The surface this nanobody covers is a set of strands with their adjoining loops and one side of a helix, on a DUF4777 domain-containing protein from Enterobacteriaceae. All structures and binding outcomes here are computed, and none has been measured.

Target sequence: MYAFNTTAYGTTFTVTVGQNGIVISQGLDAVFGRTIDEFVSHFAKNFDRPIDEVRKELSQLIAELRKVTN

Starting binder: EVQLVESGGGLVQPGGSLRLSCAASGFTLSDYDTGWFRQAPGQEREFVAAIWWEDGATDYSDSAEGRFTISRDNAKNTVYLQMNSLKPEDTGVYFCARMGDSSSGDYNTVWGQGTQVTVSS

Co-folded model of the target and the binder:
Amino acid sequence: MYAFNTTAYGTTFTVTVGQNGIVISQGLDAVFGRTIDEFVSHFAKNFDRPIDEVRKELSQLIAELRKVTN
Amino acid sequence: EVQLVESGGGLVQPGGSLRLSCAASGFTLSDYDTGWFRQAPGQEREFVAAIWWEDGATDYSDSAEGRFTISRDNAKNTVYLQMNSLKPEDTGVYFCARMGDSSSGDYNTVWGQGTQVTVSS
């Protein structure tokens, strides 16, 4: 299990990478996903943002997640 | 209508055990990813454990791994957190959470009201 902070949309999130999925949280928001693609989709829906915008905003996070997941 | 109710918290000595329950109503618990978070005074809620709906796989925070076990009982529509080897730093309010699902169109996390766990000599 691996945890770190990331910044998106001016907000700091705590990211936890488990053996079976990804959890991100800040305040009363929590986003769960089993794969990077699923996580990004759930993030976009939870924060009501276009998915292409989210992929751009989270590009560094996605790169980091690919290093620690398969 | 959609509701989560935590129970099972209490005062326990270091090294002790507690079992928390999260009873769900208004939806079928096993159709959603669910988890436990905790919050100490003046802190943000922190992730403790998750159970993934599709295959029942689990994930834990570093602080919970090896001591806590998340599980669910689909017949009772309930998620549990078994907490062993409790430490004072485990003190806080424990919340269960349901992730929104895409089939319902509801993307907001649903939280219970929380149950207090206090680990103190």
């Amino acid at each position: 299990m691996y945890a770190f902070n990331t910044t998106a949309y001016g907000t700091t999130f705590t990211v936890t990478v488990g053996q079976n999925g990804i959890v991100i949280s800040q305040g009363l928001d929590a986003v769960f996903g089993r794969t990077i693609d699923e996580f990004v989709s759930h993030f976009a829906k939870n924060f009501d943002r276009p998915i292409d915008e989210v992929r751009k905003e989270l590009s560094q996070l996605i790169a980091e997640l690919r290093k620690v997941t398969n | 209508e959609v509701q989560l109710v935590e129970s099972g918290g209490g005062l326990v000595q270091p090294g002790g055990s507690l079992r928390l329950s999260c009873a769900a109503s208004g939806f079928t618990l096993s159709d959603y990813d669910t988890g436990w978070f905790r919050q100490a005074p003046g802190q943000e809620r922190e992730f403790v454990a998750a159970i993934w709906w599709e295959d029942g796989a689990t994930d834990y925070s570093d602080s919970a791994e090896g001591r806590f076990t998340i599980s669910r009982d689909n017949a009772k529509n309930t998620v549990y957190l078994q907490m062993n080897s409790l430490k004072p730093e485990d003190t806080g309010v424990y919340f269960c959470a349901r992730m929104g699902d895409s089939s319902s169109g509801d993307y907001n996390t649903v939280w219970g009201q929380g149950t207090q766990v206090t680990v103190s000599s």

Numbering runs sequentially along each chain, not by an antibody scheme. At the start, the binder's CDR2 loop lies around target Asn20 and Arg34, its framework covers target Val23, Leu28 and Ala30, and its CDR3 reaches target His42 and Lys45 on the helix. Each variant is made from the running best, initially this design, and compared with it.

Problem: Can you tell whether Asp55Gly/Asp59Thr improves or worsens predicted binding?

Solution: It worsens predicted binding. In CDR2, Asp55 forms a salt bridge with target Arg34, and Asp59 hydrogen-bonds to the backbone of target Gln19, Asn20 and Gly21. Glycine cannot form a salt bridge, but the variant has no reliable pose, and neither replacement can be singled out.

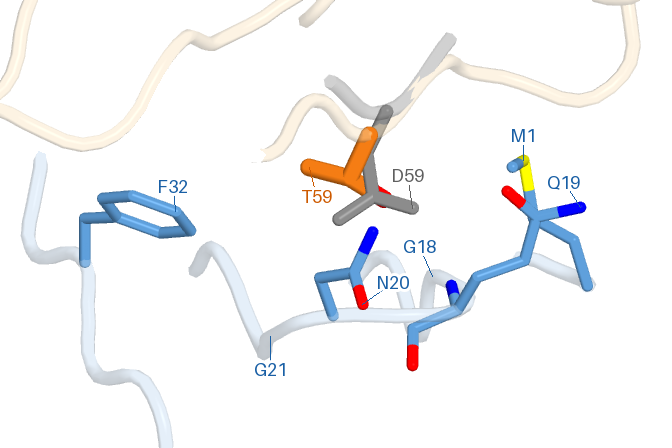
Asp59Thr near target Gln19, Asn20 and Gly21, with the old side chain gray, the new one orange and target residues blue. The close-ups each come from a single predicted structure, whose polar contacts are dashed; a bond that most other predictions lack is treated as absent in the text.

Problem: Weaker or stronger in the model: the binder with Thr109Phe?

Solution: Much weaker, as modelled. Thr109 in CDR3 hydrogen-bonds to the backbone of target Ala30. Phenylalanine lacks the hydroxyl and is far bulkier, which may be why this variant cannot be placed confidently on the target.

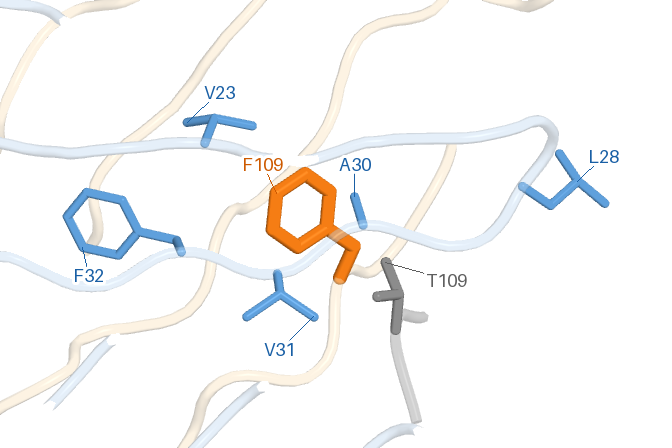
Thr109Phe near target Leu28, Ala30 and Val31.

Problem: Does the Asp59Gln variant enhance computed binding?

Solution: No, computed binding falls. Gln59 keeps the hydrogen bond to the backbone of target Gly21 but gives up those to Gln19 and Asn20. Although binder Trp52 gains a bond to the target's Asn20 backbone, the longer, neutral amide seems to fit this turn less well than aspartate.

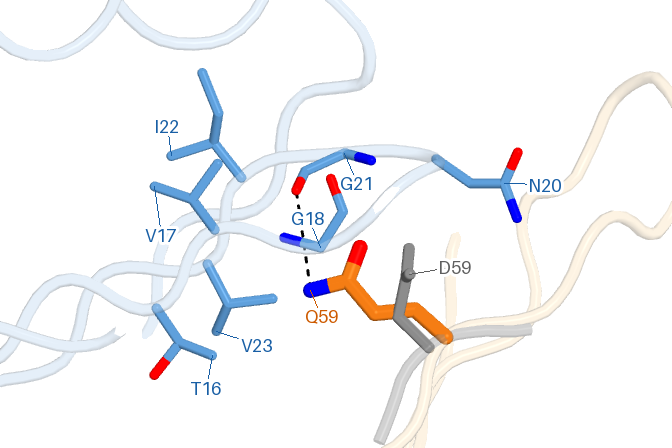
Asp59Gln near target Gly18, Asn20 and Gly21.

Problem: What does Met99Gln do to the predicted interaction?

Solution: It tightens the predicted interaction, and this variant becomes the running best. Like methionine, glutamine at this CDR3 position rests against target Val31, Phe32 and His42, but it adds a hydrogen bond to the Phe32 backbone. Binder Trp52 also picks up target Ile22. The likely benefit is a side chain of similar length that can satisfy a polar group on the strand.

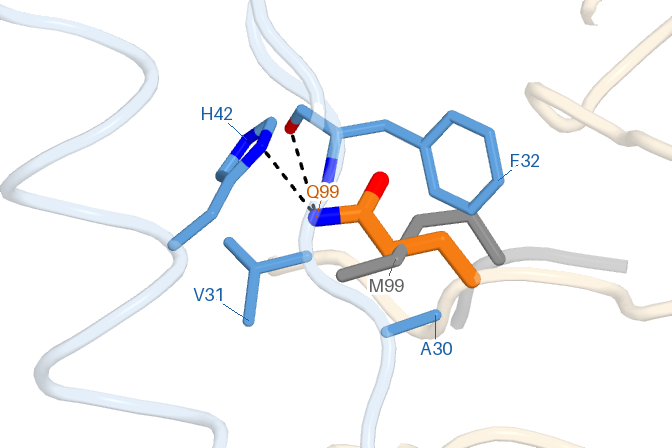
Met99Gln near target Val31, Phe32 and His42.

Problem: Is Ser102Ile expected to improve or worsen binding?

Solution: Neither; the prediction is about neutral, so serine stays. This CDR3 position exchanges contact with target Lys45 for contact with target His42, apparently an even trade along the helix.

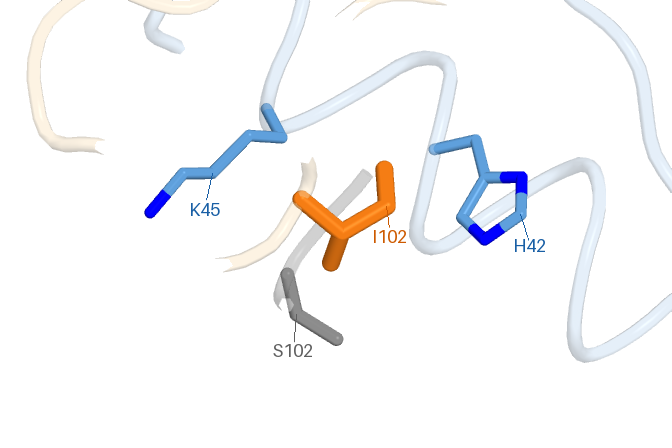
Ser102Ile near target His42 and Lys45.

Problem: Weaker or stronger by prediction: the binder with Gly105Pro?

Solution: Predicted stronger, and the replacement is carried forward. Neither residue at this CDR3 position touches the target consistently. Nearby, however, the backbone of binder Ser102 gains a hydrogen bond to target Lys45, and binder Tyr107 reaches target Asn46. Proline restricts a backbone that glycine leaves flexible, so it may hold the loop in a useful shape.

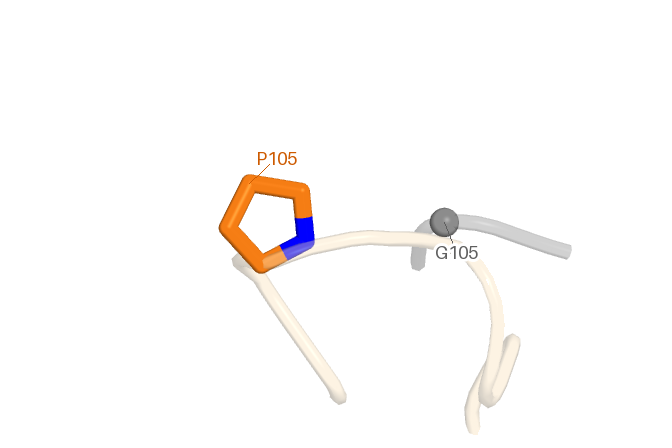
Gly105Pro, with the old binder laid onto the new pose and no target residue close enough to draw.

Problem: Does Gln99His/Ser102Arg enhance modelled binding?

Solution: No, it reduces modelled binding. His99 still lies against target Phe32, as Gln99 does in the running best. Arg102 loses the backbone hydrogen bond to target Lys45 and only grazes target Glu38 and His42. That loss may matter, but the effects of the replacements cannot be separated.

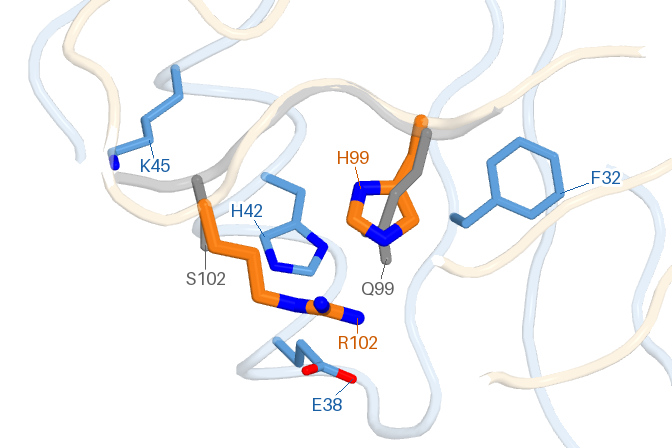
Gln99His/Ser102Arg near target Phe32, Glu38, His42 and Lys45.

Problem: What does Asp59Glu/Ser102Asp do to the computed interaction?

Solution: It loosens the computed interaction greatly. Glu59 still bonds to the backbone of target Gln19 and Asn20, but loses the bond to Gly21 and packs only against Gly18. Asp102 keeps the backbone bond to target Lys45 and adds a hydrogen bond to His42. Glutamate may be too long for the turn, as glutamine seems to be, though the new charge at 102 could also contribute.

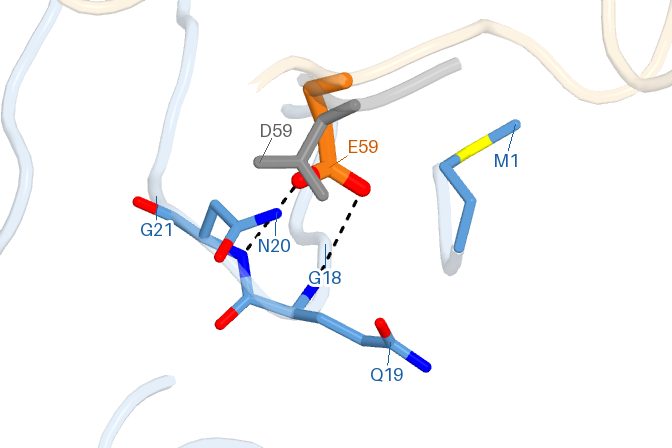
Asp59Glu near target Gly18, Gln19, Asn20 and Gly21.

Problem: Can you tell whether Gly35Val improves or worsens predicted binding?

Solution: It worsens predicted binding sharply. Gly35 in CDR1 scarcely reaches target Phe32, whereas valine presses against it. Despite new contacts elsewhere, binder Phe37 loses that ring, and binder Ser102 and Tyr107 lose their links to target Lys45 and Asn46, respectively. Glycine probably leaves room that the target's ring needs.

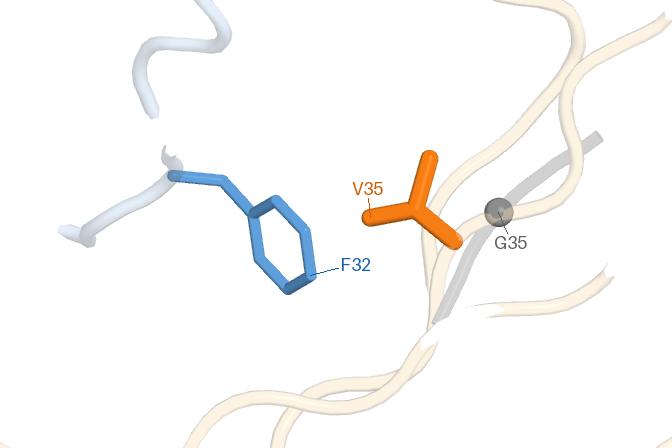
Gly35Val beside target Phe32.

Problem: Weaker or stronger in the model: the binder with Tyr107Leu?

Solution: Modelled as weaker. Tyr107 in CDR3 hydrogen-bonds to target His42 and lies against His42, Lys45 and Asn46. Leucine, shorter and without a hydroxyl, makes no lasting contact with the target.

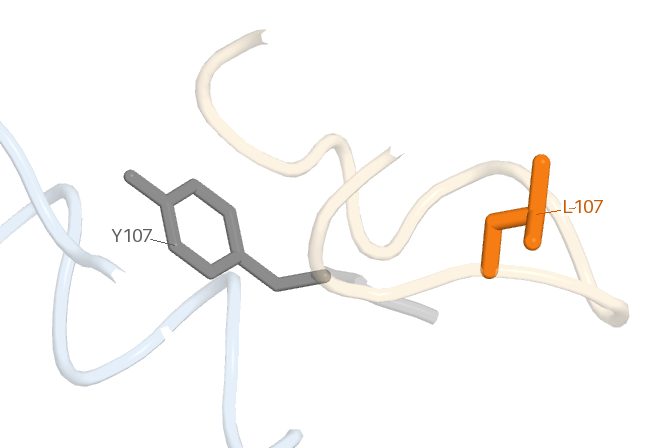
Tyr107Leu, with the old binder laid onto the new pose and no target residue near enough to draw.

Problem: Is the Tyr107Ile variant expected to enhance binding?

Solution: No, it is expected to reduce binding. Isoleucine also loses tyrosine's hold on the helix, and the bond from binder Ser102 to target Lys45 disappears. Hydrophobic character alone seems a poor substitute for tyrosine's reach and polar tip.

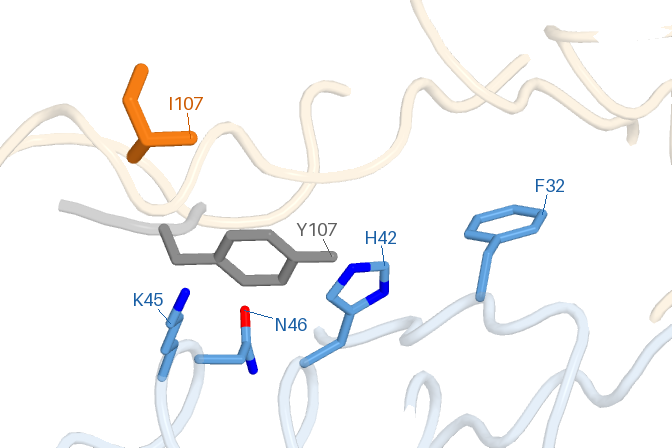
Tyr107Ile near target His42, Lys45 and Asn46.

Problem: What does Trp52Phe do to the predicted interaction?

Solution: It loosens the predicted interaction. Trp52 in CDR2 spans target Asn20 to Val23 and Phe32 to Arg34. The smaller ring loses target Ile22, Val23 and Phe32, while binder Ser102 and Tyr107 lose contacts with target Lys45. This patch appears to need the broad indole.

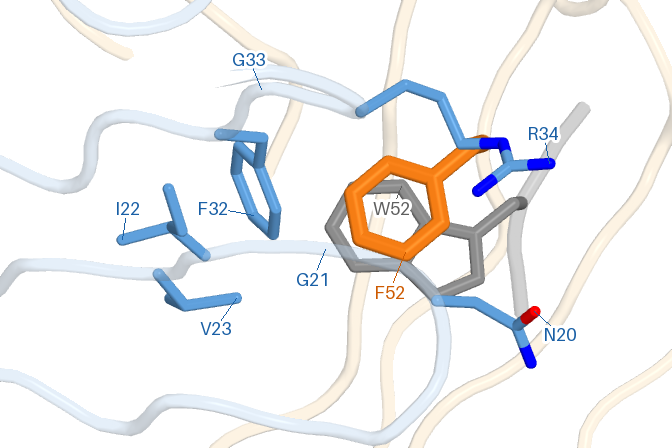
Trp52Phe near target Asn20, Val23, Phe32 and Arg34.

Problem: Does Asp59Leu/Ser102Ile improve or worsen computed binding?

Solution: It improves computed binding, and both replacements enter the running best. Leu59 trades aspartate's hydrogen bonds for packing against target Met1, Thr16 and Ile22. Ile102 trades the backbone bond to target Lys45 for packing along Ser41, His42 and Lys45. Binder Asp55 and Ala57 also settle against target Arg34, and binder Asp33 is no longer near the like charge of target Glu38. The earlier neutral result for Ser102Ile points toward leucine, but it predates Pro105, so the credit remains uncertain.

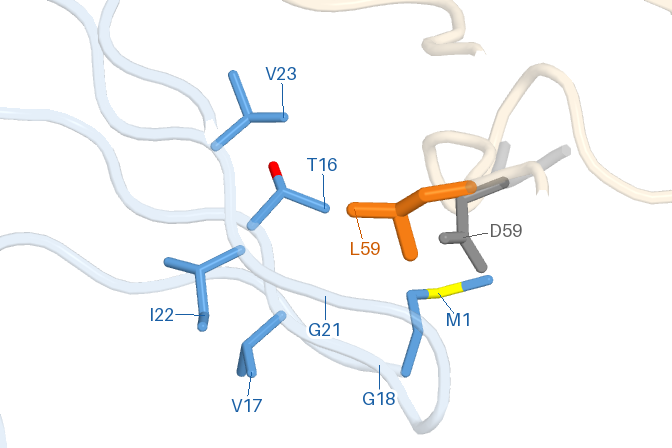
Asp59Leu near target Met1, Thr16 and Ile22.

Problem: Weaker or stronger by prediction: the binder with Gly35Thr?

Solution: Predicted far weaker. Glycine only brushes target Phe32, and the threonine variant yields no dependable pose to inspect. Threonine is branched like valine, so crowding of that ring is a plausible cause for both.

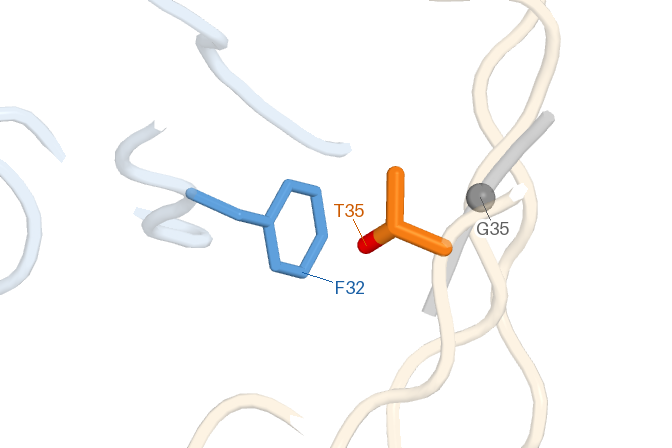
Gly35Thr beside target Phe32.

Problem: Does Gln99Glu/Ile102Pro enhance modelled binding?

Solution: No, modelled binding declines. Glu99 still touches target Phe32 but lacks the hydrogen bonds that Gln99 now makes to that residue's backbone and to target His42. Pro102 has a backbone bond to target Lys45 in place of isoleucine's packing, and binder Asp33 again sits near target Glu38. Losing the amide donor, the helix packing or both could explain the result.

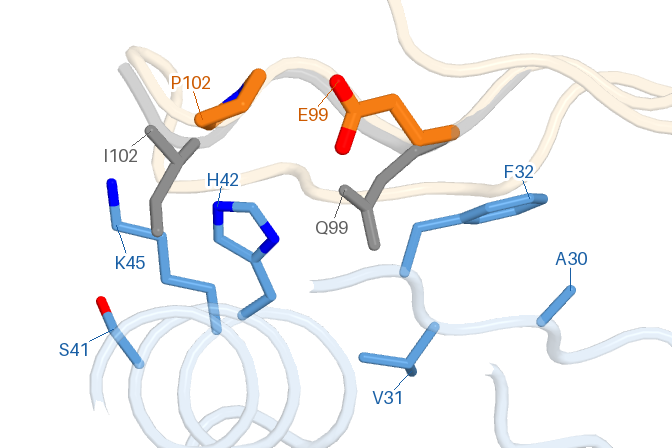
Gln99Glu/Ile102Pro near target Phe32, Ser41, His42 and Lys45.

Problem: What does Trp52Asn/Ser104Tyr do to the computed interaction?

Solution: It loosens the computed interaction. Asn52 just grazes target Arg34, giving up tryptophan's wide coverage and its bond to the backbone of target Gly33. In CDR3, Tyr104 keeps serine's backbone bond to target Lys45. Position 52 is the likelier cause, although this variant does not isolate it.

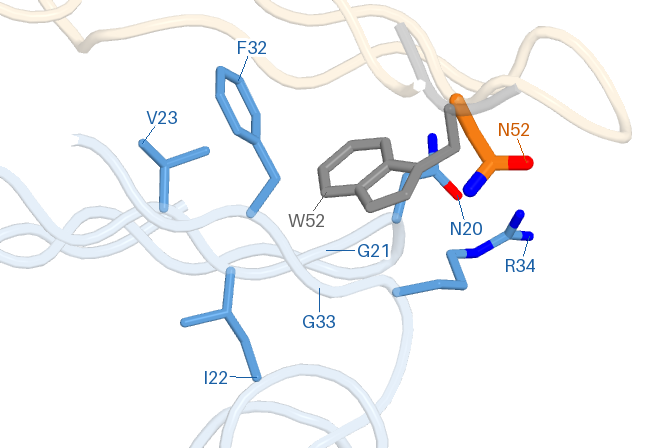
Trp52Asn near target Asn20, Val23, Gly33 and Arg34.

Problem: Can you tell whether Ala50Tyr improves or worsens predicted binding?

Solution: It worsens predicted binding greatly. Ala50 in CDR2 touches target Phe32, and tyrosine reaches target Val23 as well. Its neighbors seem to pay for the bulk: binder Asp33 loses target Phe32 and comes near target Glu38, while binder Trp52 loses target Val23.

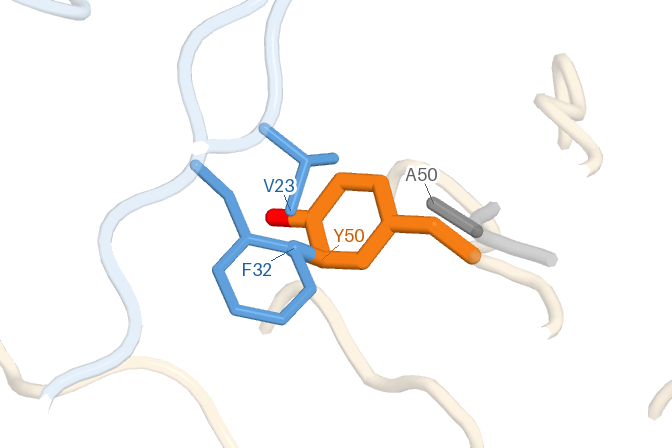
Ala50Tyr near target Val23 and Phe32.

Problem: Weaker or stronger in the model: the binder with Leu59Thr?

Solution: Much weaker, as modelled. Threonine leaves target Met1, Thr16 and Ile22 and only skims Gly18, Asn20 and Gly21. Binder Asp55 and Ala57 also stop packing against target Arg34. Threonine seems to supply neither leucine's nonpolar reach nor aspartate's hydrogen bonds.

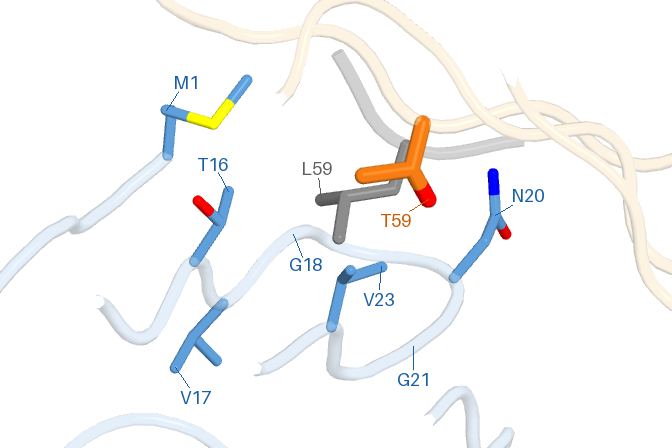
Leu59Thr near target Met1, Thr16, Gly18 and Asn20.

The best design overall carries Asp59Leu/Met99Gln/Ser102Ile/Gly105Pro. It is predicted to bind far better than the start, with a confidently modelled interface.

Final binder: EVQLVESGGGLVQPGGSLRLSCAASGFTLSDYDTGWFRQAPGQEREFVAAIWWEDGATLYSDSAEGRFTISRDNAKNTVYLQMNSLKPEDTGVYFCARQGDISSPDYNTVWGQGTQVTVSS

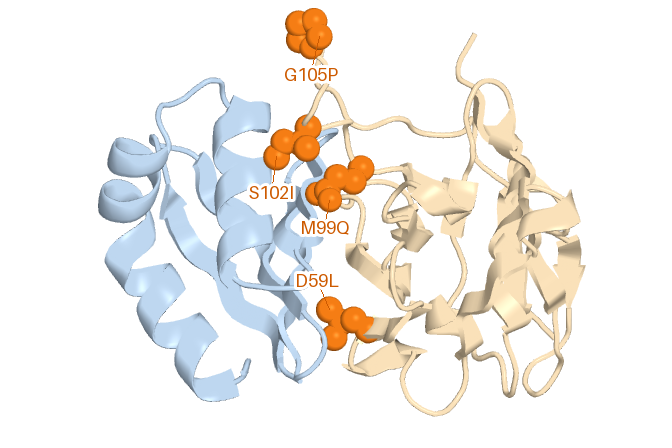
The whole final complex, with the target pale blue, the binder pale orange and side chains that differ from the start as orange spheres.

On the target's strands, the predictions favor a binder that leaves room for target Phe32, with glycine at binder position 35 and alanine at 50. Larger residues tried there fare much worse even when they add contacts. The predictions also favor a broad tryptophan at 52, a glutamine at 99 that can bond to the strand backbone, and a leucine at 59 reaching target Met1, Thr16 and Ile22. Aspartate is a workable alternative at 59, whereas variants with glutamine, glutamate or threonine there all lose ground. Binder Thr109, bonded to the backbone of target Ala30, is much preferred to phenylalanine. Binder Asp55 keeps its salt bridge to target Arg34, though its value is never tested alone.

On the helix, the predictions favor tyrosine at binder position 107 against target His42, Lys45 and Asn46, with proline at 105 probably shaping the loop. Isoleucine fits at binder position 102, without a demonstrated benefit of its own. The main things to avoid are crowding target Phe32, shrinking binder Trp52 or Tyr107, and giving up hydrogen bonds to the target's backbone without good packing in return.